Q: The target is an RNA polymerase sigma-70 region 2 domain-containing protein from Bacillota, possibly just one domain of it: MIMYMSLIDNEDDKIKFEDIYGKYKKMMFWIANQILNDERDIEEVVQDSFIKIIRNLDKIEKINSKKTKSFISIIVKNTAIE

The starting nanobody, numbered sequentially along its chain, is: QVQLVESGGGLVQAGGSLRLSCAASGSSFKINFAGWYRQAPGKQREVVATSFDFGFEIYADSVKGRFTISRDNDKNTVDLQMNNLKPEDTADYYCRALGYIDIGTYDDYWGQGTQVTVSS

Modelled complex:
Amino acid sequence: MIMYMSLIDNEDDKIKFEDIYGKYKKMMFWIANQILNDERDIEEVVQDSFIKIIRNLDKIEKINSKKTKSFISIIVKNTAIE
Amino acid sequence: QVQLVESGGGLVQAGGSLRLSCAASGSSFKINFAGWYRQAPGKQREVVATSFDFGFEIYADSVKGRFTISRDNDKNTVDLQMNNLKPEDTADYYCRALGYIDIGTYDDYWGQGTQVTVSS
């Protein structure tokens, strides 16, 4: 959590990311665990996925939306396949 | 309380078909993602098929082309159509789902299992 916050300059964006993290972390682990079996690989995929979310934080308008859920889900799926 | 209930298991001859169904009980639980797992005697539980709500499906290599996962959001169900069954498909089959009980919270549930036996 502290590592992610060091990547975010804006305080409003830090609050936004905290909400995303709490809401989607369990879902992101669930998706990664369907594709990968190794716990370390799963943790790396989730971490890399959060970094990608941070880089695209301005594209997320409503955190609690089907569009945002699909966006995050696809990031995790594509990262896990990589 | 949310419960996942599997049905459709039983005894079938090789080459036959079965359709497994998983229904979620509870007035507020909505299935977002769901999958079927199986465990044969003396083996580790393995994922068989997973259905995501964003139009992506995963199948174990051993069942590709023979099994089809499908979901019905209105009935809050997820099904596994199993065709061209082989004796090595014999296992306990389990439904697993990720979804909402309360607003903004994902929860992960397992069903109790249904036995599938494929005879020669």

A: Every structure and binding outcome here comes from computation, not from measurement.

Q: Round one mutates the nanobody's tyrosine 106 to arginine. This CDR3 tyrosine rests against the target's Tyr24, Met27 and Lys69, and its backbone hydrogen-bonds to Lys26. What happens?

A: A large predicted loss, with no reliable binding pose. Arginine probably suits the site poorly because it replaces a flat ring with a positive charge near target lysines. The starting design remains the incumbent, the best so far.

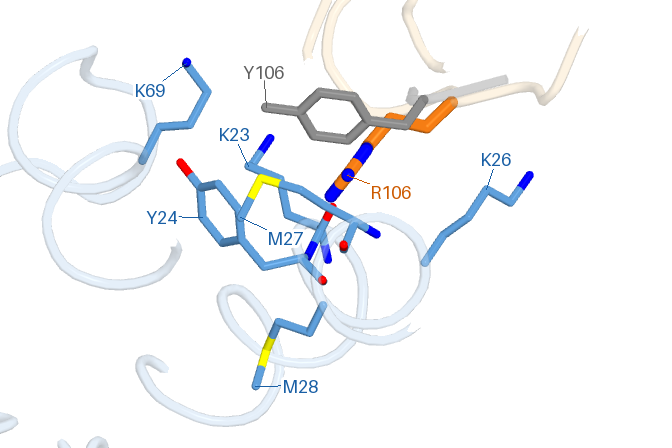
Tyrosine 106 to arginine, overlaid on the earlier pose near Tyr24, Met27 and Lys69, with the old side chain gray, the new one orange and target residues blue. The close-ups each come from a single predicted structure, whose polar contacts are dashed; the text follows the consensus of the predictions, so the two can differ.

Q: Round two changes phenylalanine 54 to glycine, in CDR2, where the ring lies against the target's Ser73 and Lys77.

A: Predicted affinity falls sharply, and the pose becomes uncertain. Glycine has no side chain to cover that surface and may also loosen the loop. Phe54 stays.

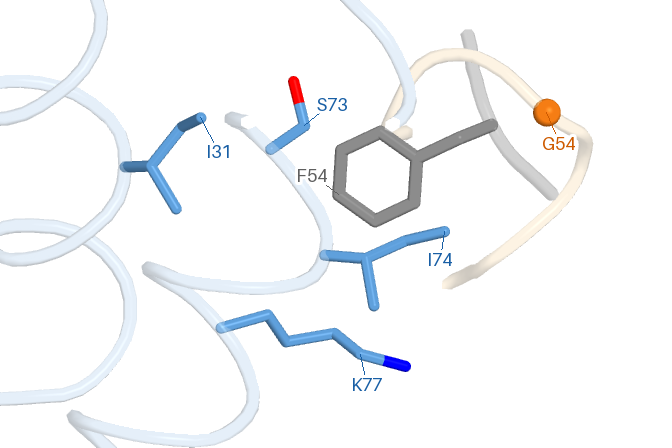
Phenylalanine 54 to glycine, beside the target's Ser73 and Lys77.

Q: What about phenylalanine 33 to leucine? This CDR1 ring nestles among the target's Met27, Trp30 and Ile31.

A: It is predicted to diminish binding, and no dependable pose emerges. Leucine is also hydrophobic, so the patch probably favors the ring's size and flatness. The incumbent holds.

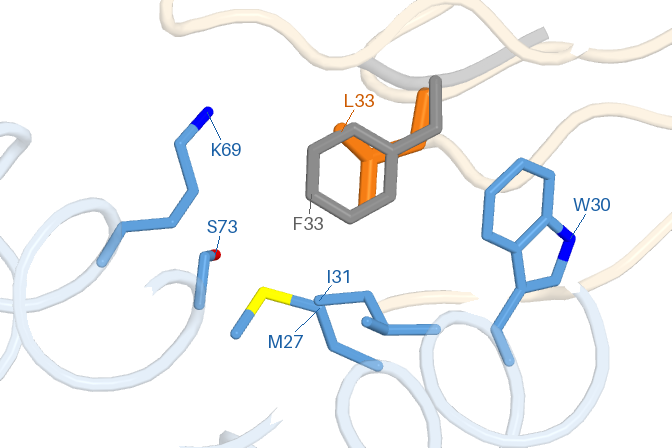
Phenylalanine 33 to leucine, among the target's Met27, Trp30 and Ile31.

Q: Round four pairs phenylalanine 33 to tyrosine, at that same patch, with aspartate 107 to valine. Asp107, in CDR3, forms a salt bridge with the target's Lys26.

A: The pair brings a large predicted loss and is dropped. Without a trustworthy pose, the cause is open: the added hydroxyl may crowd a nonpolar site, and valine cannot form the salt bridge.

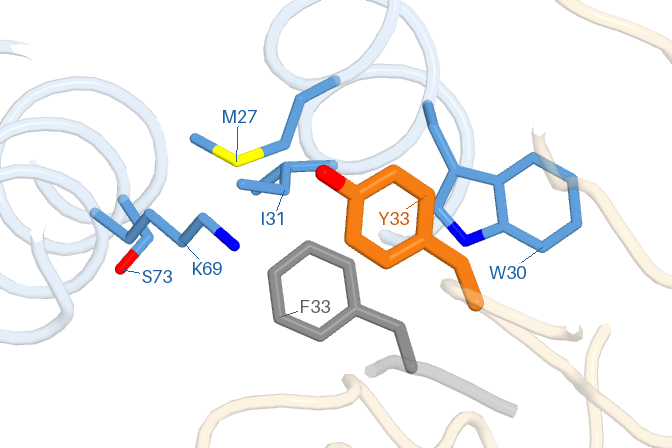
Phenylalanine 33 to tyrosine, near the target's Met27, Trp30 and Ile31.

Q: Round five takes arginine 96 to leucine. The CDR3 arginine lies along the target's Trp30.

A: Predicted affinity falls, leaving the nanobody's placement in doubt. Arginine's long chain and flat, charged tip can sit well against a tryptophan ring, which leucine probably cannot match. Arg96 remains.

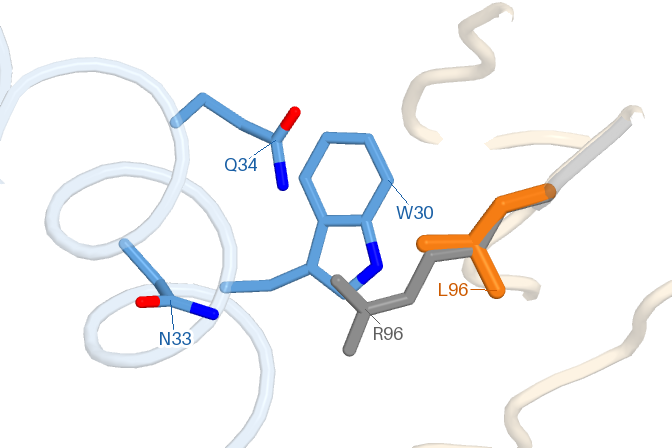
Arginine 96 to leucine, overlaid on the earlier pose near the target's Trp30 and Asn33.

Q: And glycine 104 to leucine? This CDR3 glycine only grazes the target's Lys23.

A: That is a predicted loss, with no settled pose, so it is discarded. The faint contact explains little, though a greasy side chain may be ill suited beside a lysine.

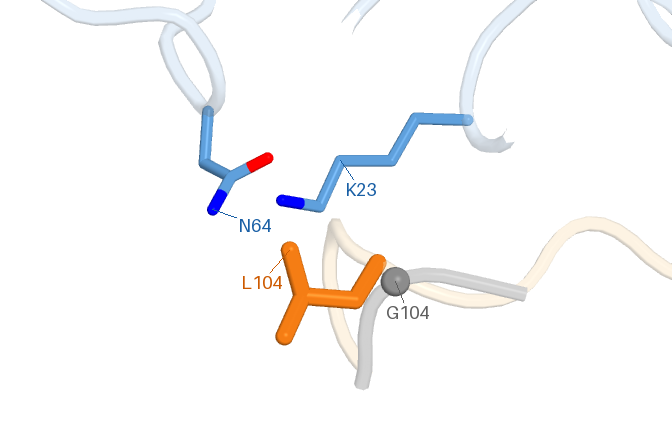
Glycine 104 to leucine, near the target's Lys23 and Asn64.

Q: Round seven combines phenylalanine 33 to serine with arginine 96 to valine. Both original residues touch the target's Trp30, and Phe33 also meets Met27 and Ile31.

A: Together they are predicted to diminish binding, and the pose is unreliable. Two shorter side chains likely leave Trp30 poorly covered, though their effects cannot be separated. Neither is kept.

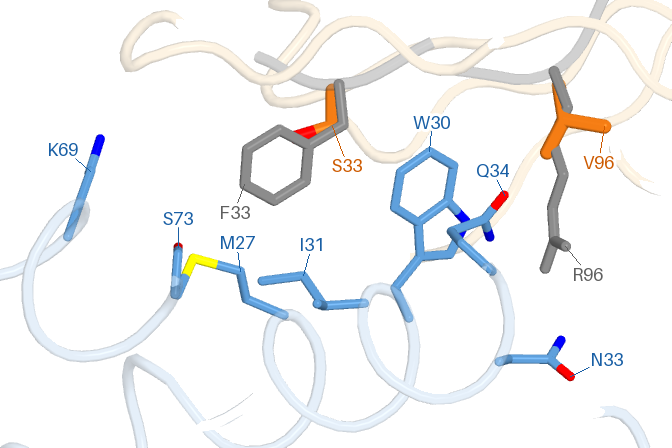
Phenylalanine 33 to serine and arginine 96 to valine, around the target's Met27, Trp30 and Ile31.

Q: Round eight mutates threonine 50 to tryptophan. This CDR2 threonine touches the target's Trp30 and Gln34 and hydrogen-bonds to the latter.

A: Predicted affinity falls steeply, and no convincing pose remains. Tryptophan is probably too bulky here, and it lacks the hydroxyl that can pair with Gln34. The incumbent is unchanged.

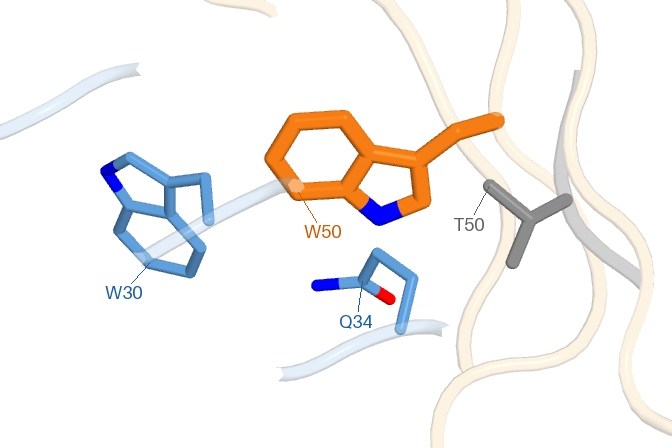
Threonine 50 to tryptophan, facing the target's Trp30 and Gln34.

Q: How does aspartate 53 to glutamate fare? The CDR2 aspartate makes a salt bridge with the target's Lys69.

A: It gives a predicted loss and an uncertain pose. The charge is the same, so the extra carbon may misplace the acid group or add too much flexibility. Asp53 stays.

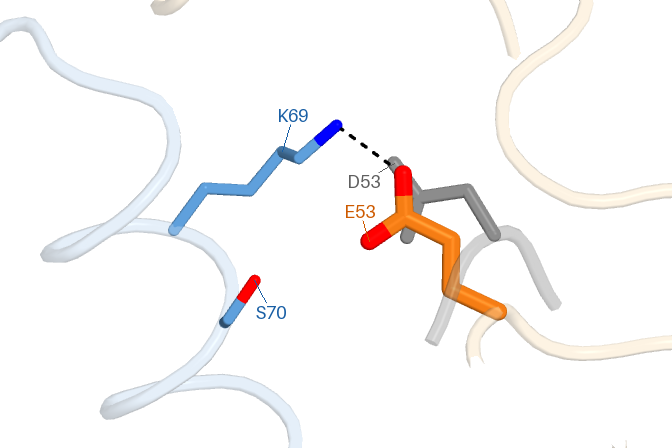
Aspartate 53 to glutamate, beside the target's Lys69 and Ser70.

Q: Round ten joins leucine 98 to valine with aspartate 108 to asparagine, both in CDR3. Leu98 contacts the target's Lys26, Met27 and Trp30, while Asp108 touches Trp30 and hydrogen-bonds to it.

A: The predicted loss is large, with no credible pose, and both are dropped. Valine has less reach, and asparagine may accept the tryptophan's hydrogen bond less well. Either or both could be responsible.

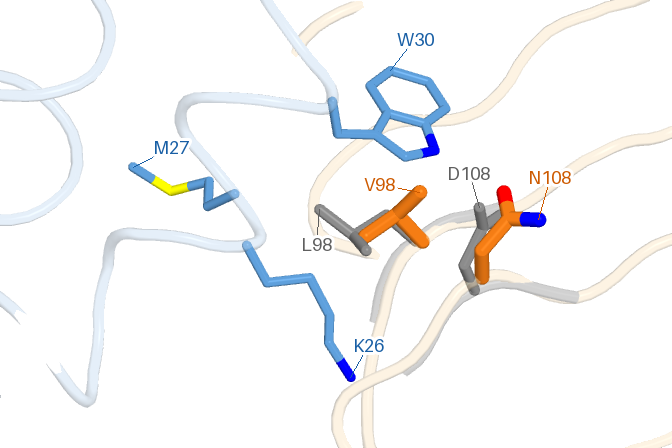
Leucine 98 to valine and aspartate 108 to asparagine, overlaid on the earlier pose near the target's Lys26, Met27 and Trp30.

Q: Round eleven changes threonine 50 to serine, at the position that touches the target's Trp30 and hydrogen-bonds to Gln34.

A: This is predicted to diminish binding, and the pose is doubtful. Serine keeps the hydroxyl, which suggests that threonine's methyl helps fill the space or orient the bond. Thr50 remains.

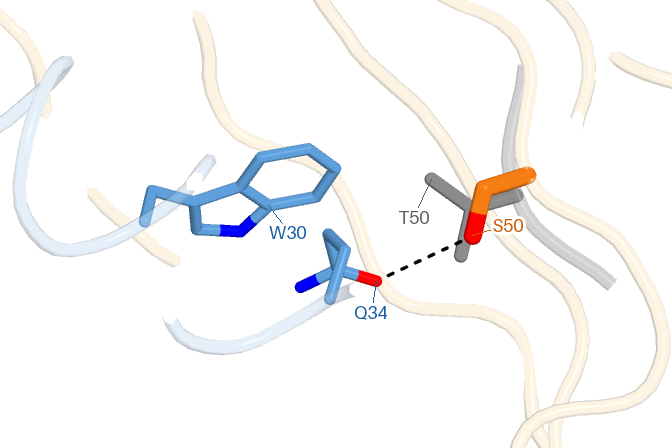
Threonine 50 to serine, next to the target's Trp30 and Gln34.

Q: Round twelve takes tyrosine 106 to phenylalanine. The tyrosine meets the target's Tyr24, Met27 and Lys69, with a backbone hydrogen bond to Lys26.

A: Predicted affinity rises, and this becomes the incumbent. Phe106 preserves all those contacts, so they don't explain the difference. Plausibly the ring does the work, and the hydroxyl is costly to bury.

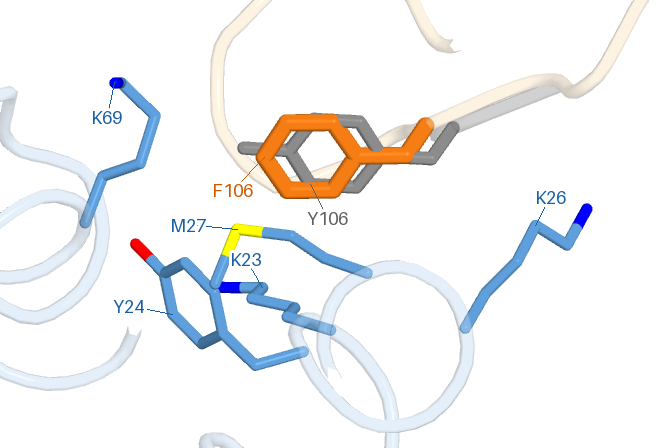
Tyrosine 106 to phenylalanine, among the target's Tyr24, Lys26, Met27 and Lys69.

Q: Round thirteen brings phenylalanine 52 to methionine and isoleucine 103 to proline. Phe52, in CDR2, sits against the target's Trp30, Ile31 and Gln34, and Ile103, in CDR3, against Asn64, Ser65 and Lys66.

A: A large predicted loss, so the incumbent stands. Met52 keeps Ile31 and Gln34 but loses Trp30, and Pro103 only brushes Asn64. The nanobody's Asn32 also parts from the target's Lys69. Thinner packing at both sites is the likely cause, in unknown shares.

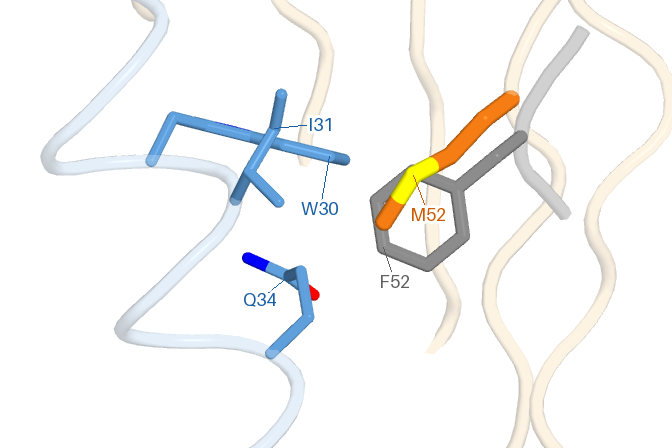
Phenylalanine 52 to methionine, near the target's Trp30, Ile31 and Gln34.

Q: Round fourteen pairs alanine 34 to tryptophan, in CDR1, with tyrosine 100 to glutamate, in CDR3. Ala34 hardly reaches the target's Trp30, and Tyr100 just skims its Lys66.

A: The pair is predicted to boost binding and joins the incumbent. Trp34 still only grazes the target's Trp30, and Glu100 brushes Lys69. Meanwhile the nanobody's Asn32, Ile58 and Leu98 lose touch with Lys69, Gln34 and Lys26, respectively. These contacts don't account for the gain. Glutamate may suit the nearby lysines, but neither mutation can be credited alone.

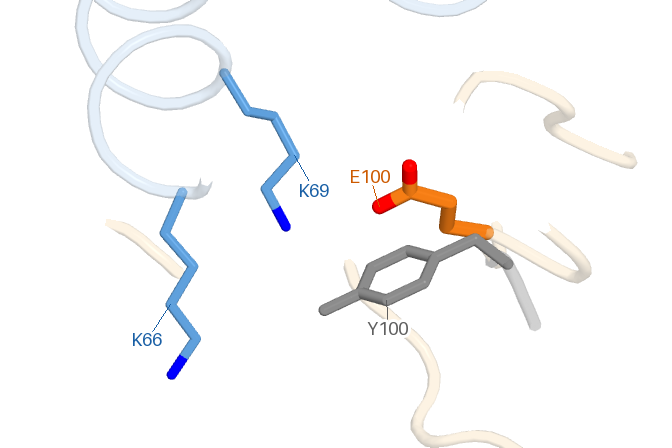
Tyrosine 100 to glutamate, near the target's Lys66 and Lys69.

Q: Round fifteen mutates glycine 35 to alanine. This CDR1 glycine has only marginal contact with the target's Trp30.

A: The result is a predicted gain, and Ala35 is carried forward. It now sits snugly against Trp30, its methyl probably filling a small gap beside the ring.

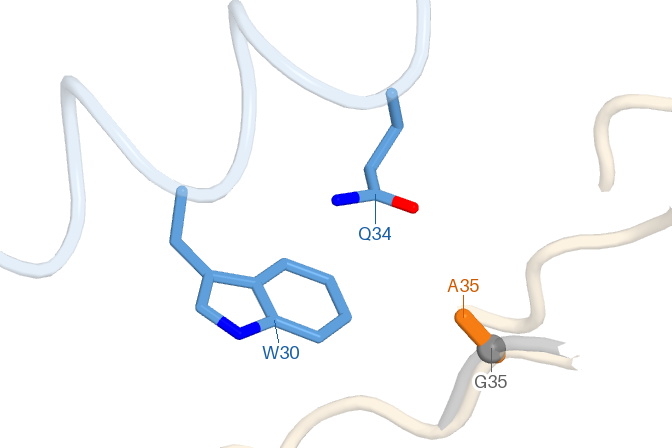
Glycine 35 to alanine, by the target's Trp30 and Gln34.

Q: Round sixteen combines arginine 96 to glycine with phenylalanine 106 to alanine. In the incumbent, Arg96 lies on the target's Trp30 and hydrogen-bonds to Asn33. Phe106 meets Tyr24, Met27 and Lys69 and bonds to Lys26 through its backbone.

A: Predicted affinity falls a long way, and both are rejected. Gly96 makes no lasting contact, Ala106 merely grazes Lys26, and the nanobody's Asp108 loses its packing against Trp30. Removing two large side chains likely hollows out the CDR3 side of the interface.

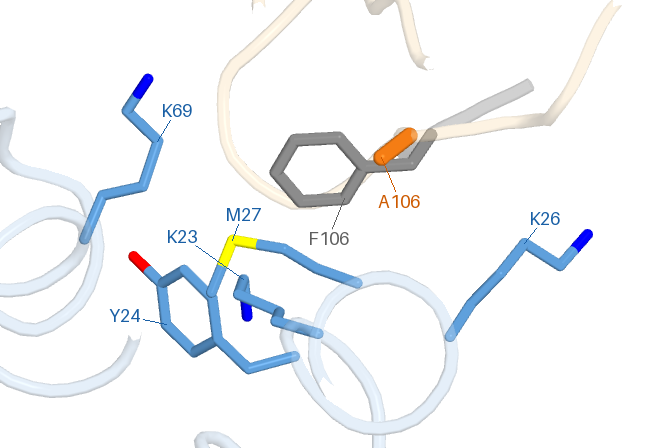
Phenylalanine 106 to alanine, near the target's Tyr24, Lys26, Met27 and Lys69.

Q: Round seventeen makes threonine 50 to isoleucine and leucine 98 to glutamine. Thr50 touches the target's Trp30 and hydrogen-bonds to Gln34, while Leu98 covers Met27 and Trp30.

A: These are predicted to diminish binding greatly, with no reliable pose. Isoleucine removes a hydroxyl and glutamine puts a polar group on a hydrophobic patch, so either may hurt. The incumbent holds.

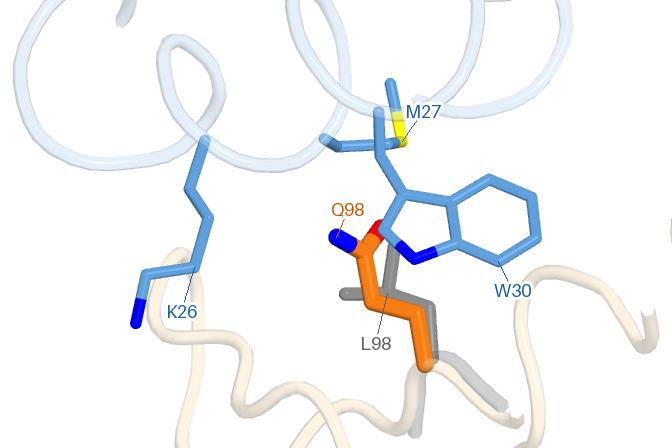
Leucine 98 to glutamine, overlaid on the earlier pose near the target's Met27 and Trp30.

Q: Round eighteen changes glycine 104 to aspartate, where the glycine just brushes the target's Lys23.

A: Predicted affinity is about level, so the incumbent keeps Gly104. Asp104 itself scarcely meets Lys23, but that lysine gains a salt bridge with the nanobody's Glu100, a backbone hydrogen bond with Ile103 and contact with Phe106. An acid seems better tolerated here than leucine, though the extra contacts bring no clear benefit.

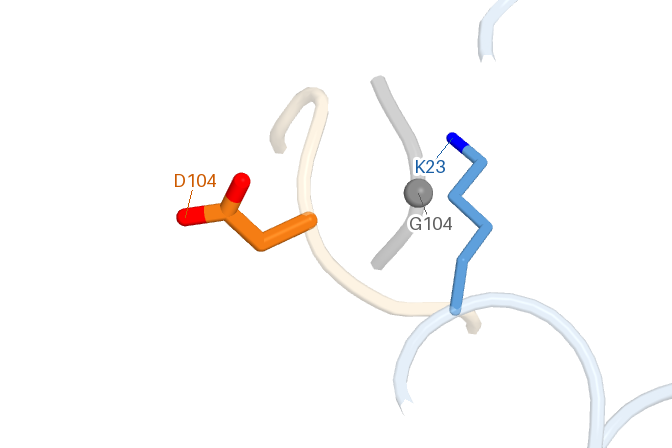
Glycine 104 to aspartate, beside the target's Lys23.

Q: Round nineteen pairs phenylalanine 33 to proline with arginine 96 to valine. Phe33 rests on the target's Met27, Trp30 and Ile31, and Arg96 touches Trp30 and hydrogen-bonds to Asn33.

A: It is a large predicted loss, without a dependable pose, and neither is kept. Both give up coverage of Trp30, and proline may also distort CDR1, but their shares are unknown.

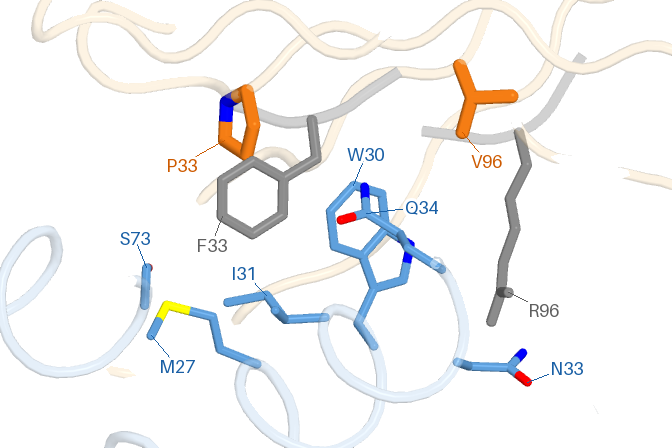
Phenylalanine 33 to proline and arginine 96 to valine, around the target's Met27, Trp30, Ile31 and Asn33.

Q: Which design comes out best overall?

A: The incumbent from round fifteen, which carries alanine 34 to tryptophan, glycine 35 to alanine, tyrosine 100 to glutamate and tyrosine 106 to phenylalanine. It shows a large predicted gain over the start, with a confidently modelled interface. Its sequence is: QVQLVESGGGLVQAGGSLRLSCAASGSSFKINFWAWYRQAPGKQREVVATSFDFGFEIYADSVKGRFTISRDNDKNTVDLQMNNLKPEDTADYYCRALGEIDIGTFDDYWGQGTQVTVSS

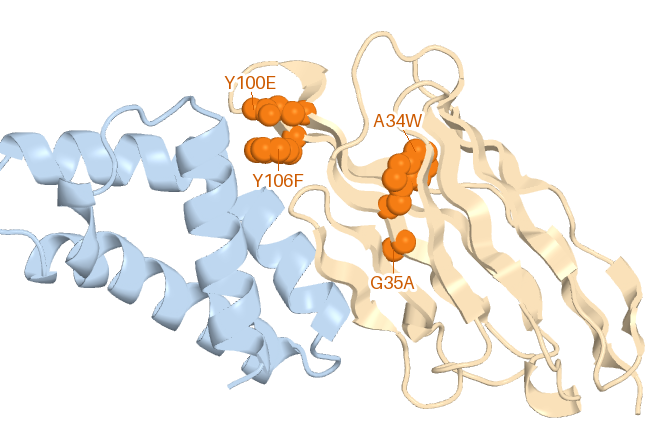
The whole final complex, with the target pale blue, the nanobody pale orange and the side chains that differ from the start as orange spheres.

Q: What does this target want from a binder?

A: The predictions favor close coverage of a helical face centered on the target's Trp30, with Met27, Ile31 and Gln34 alongside. The nanobody surrounds that tryptophan with rings at Phe33 and Phe52, aliphatic Leu98, small Ala35, long Arg96 and hydrogen-bonding Asp108. The evidence for Phe52, Leu98 and Asp108 rests on contacts and paired mutations only.

Further out, they favor phenylalanine at 106 against the target's Tyr24 and Met27, and Phe54 against Ser73 and Lys77. Polar contacts seem to need an exact fit, with threonine at 50 for the target's Gln34 and aspartate at 53 for its Lys69. The nanobody's Tyr37, Phe56, Ile58 and Ile103 also make contact, while Trp34 and Glu100 are supported only as a pair.

The predictions argue against shrinking the side chains around Trp30, removing the ring at 54, placing arginine at 106 or leucine at 104, and making position 50 either bulkier or smaller. They favor small refinements, such as dropping the hydroxyl at 106 or adding a methyl at 35, that leave the core contacts intact.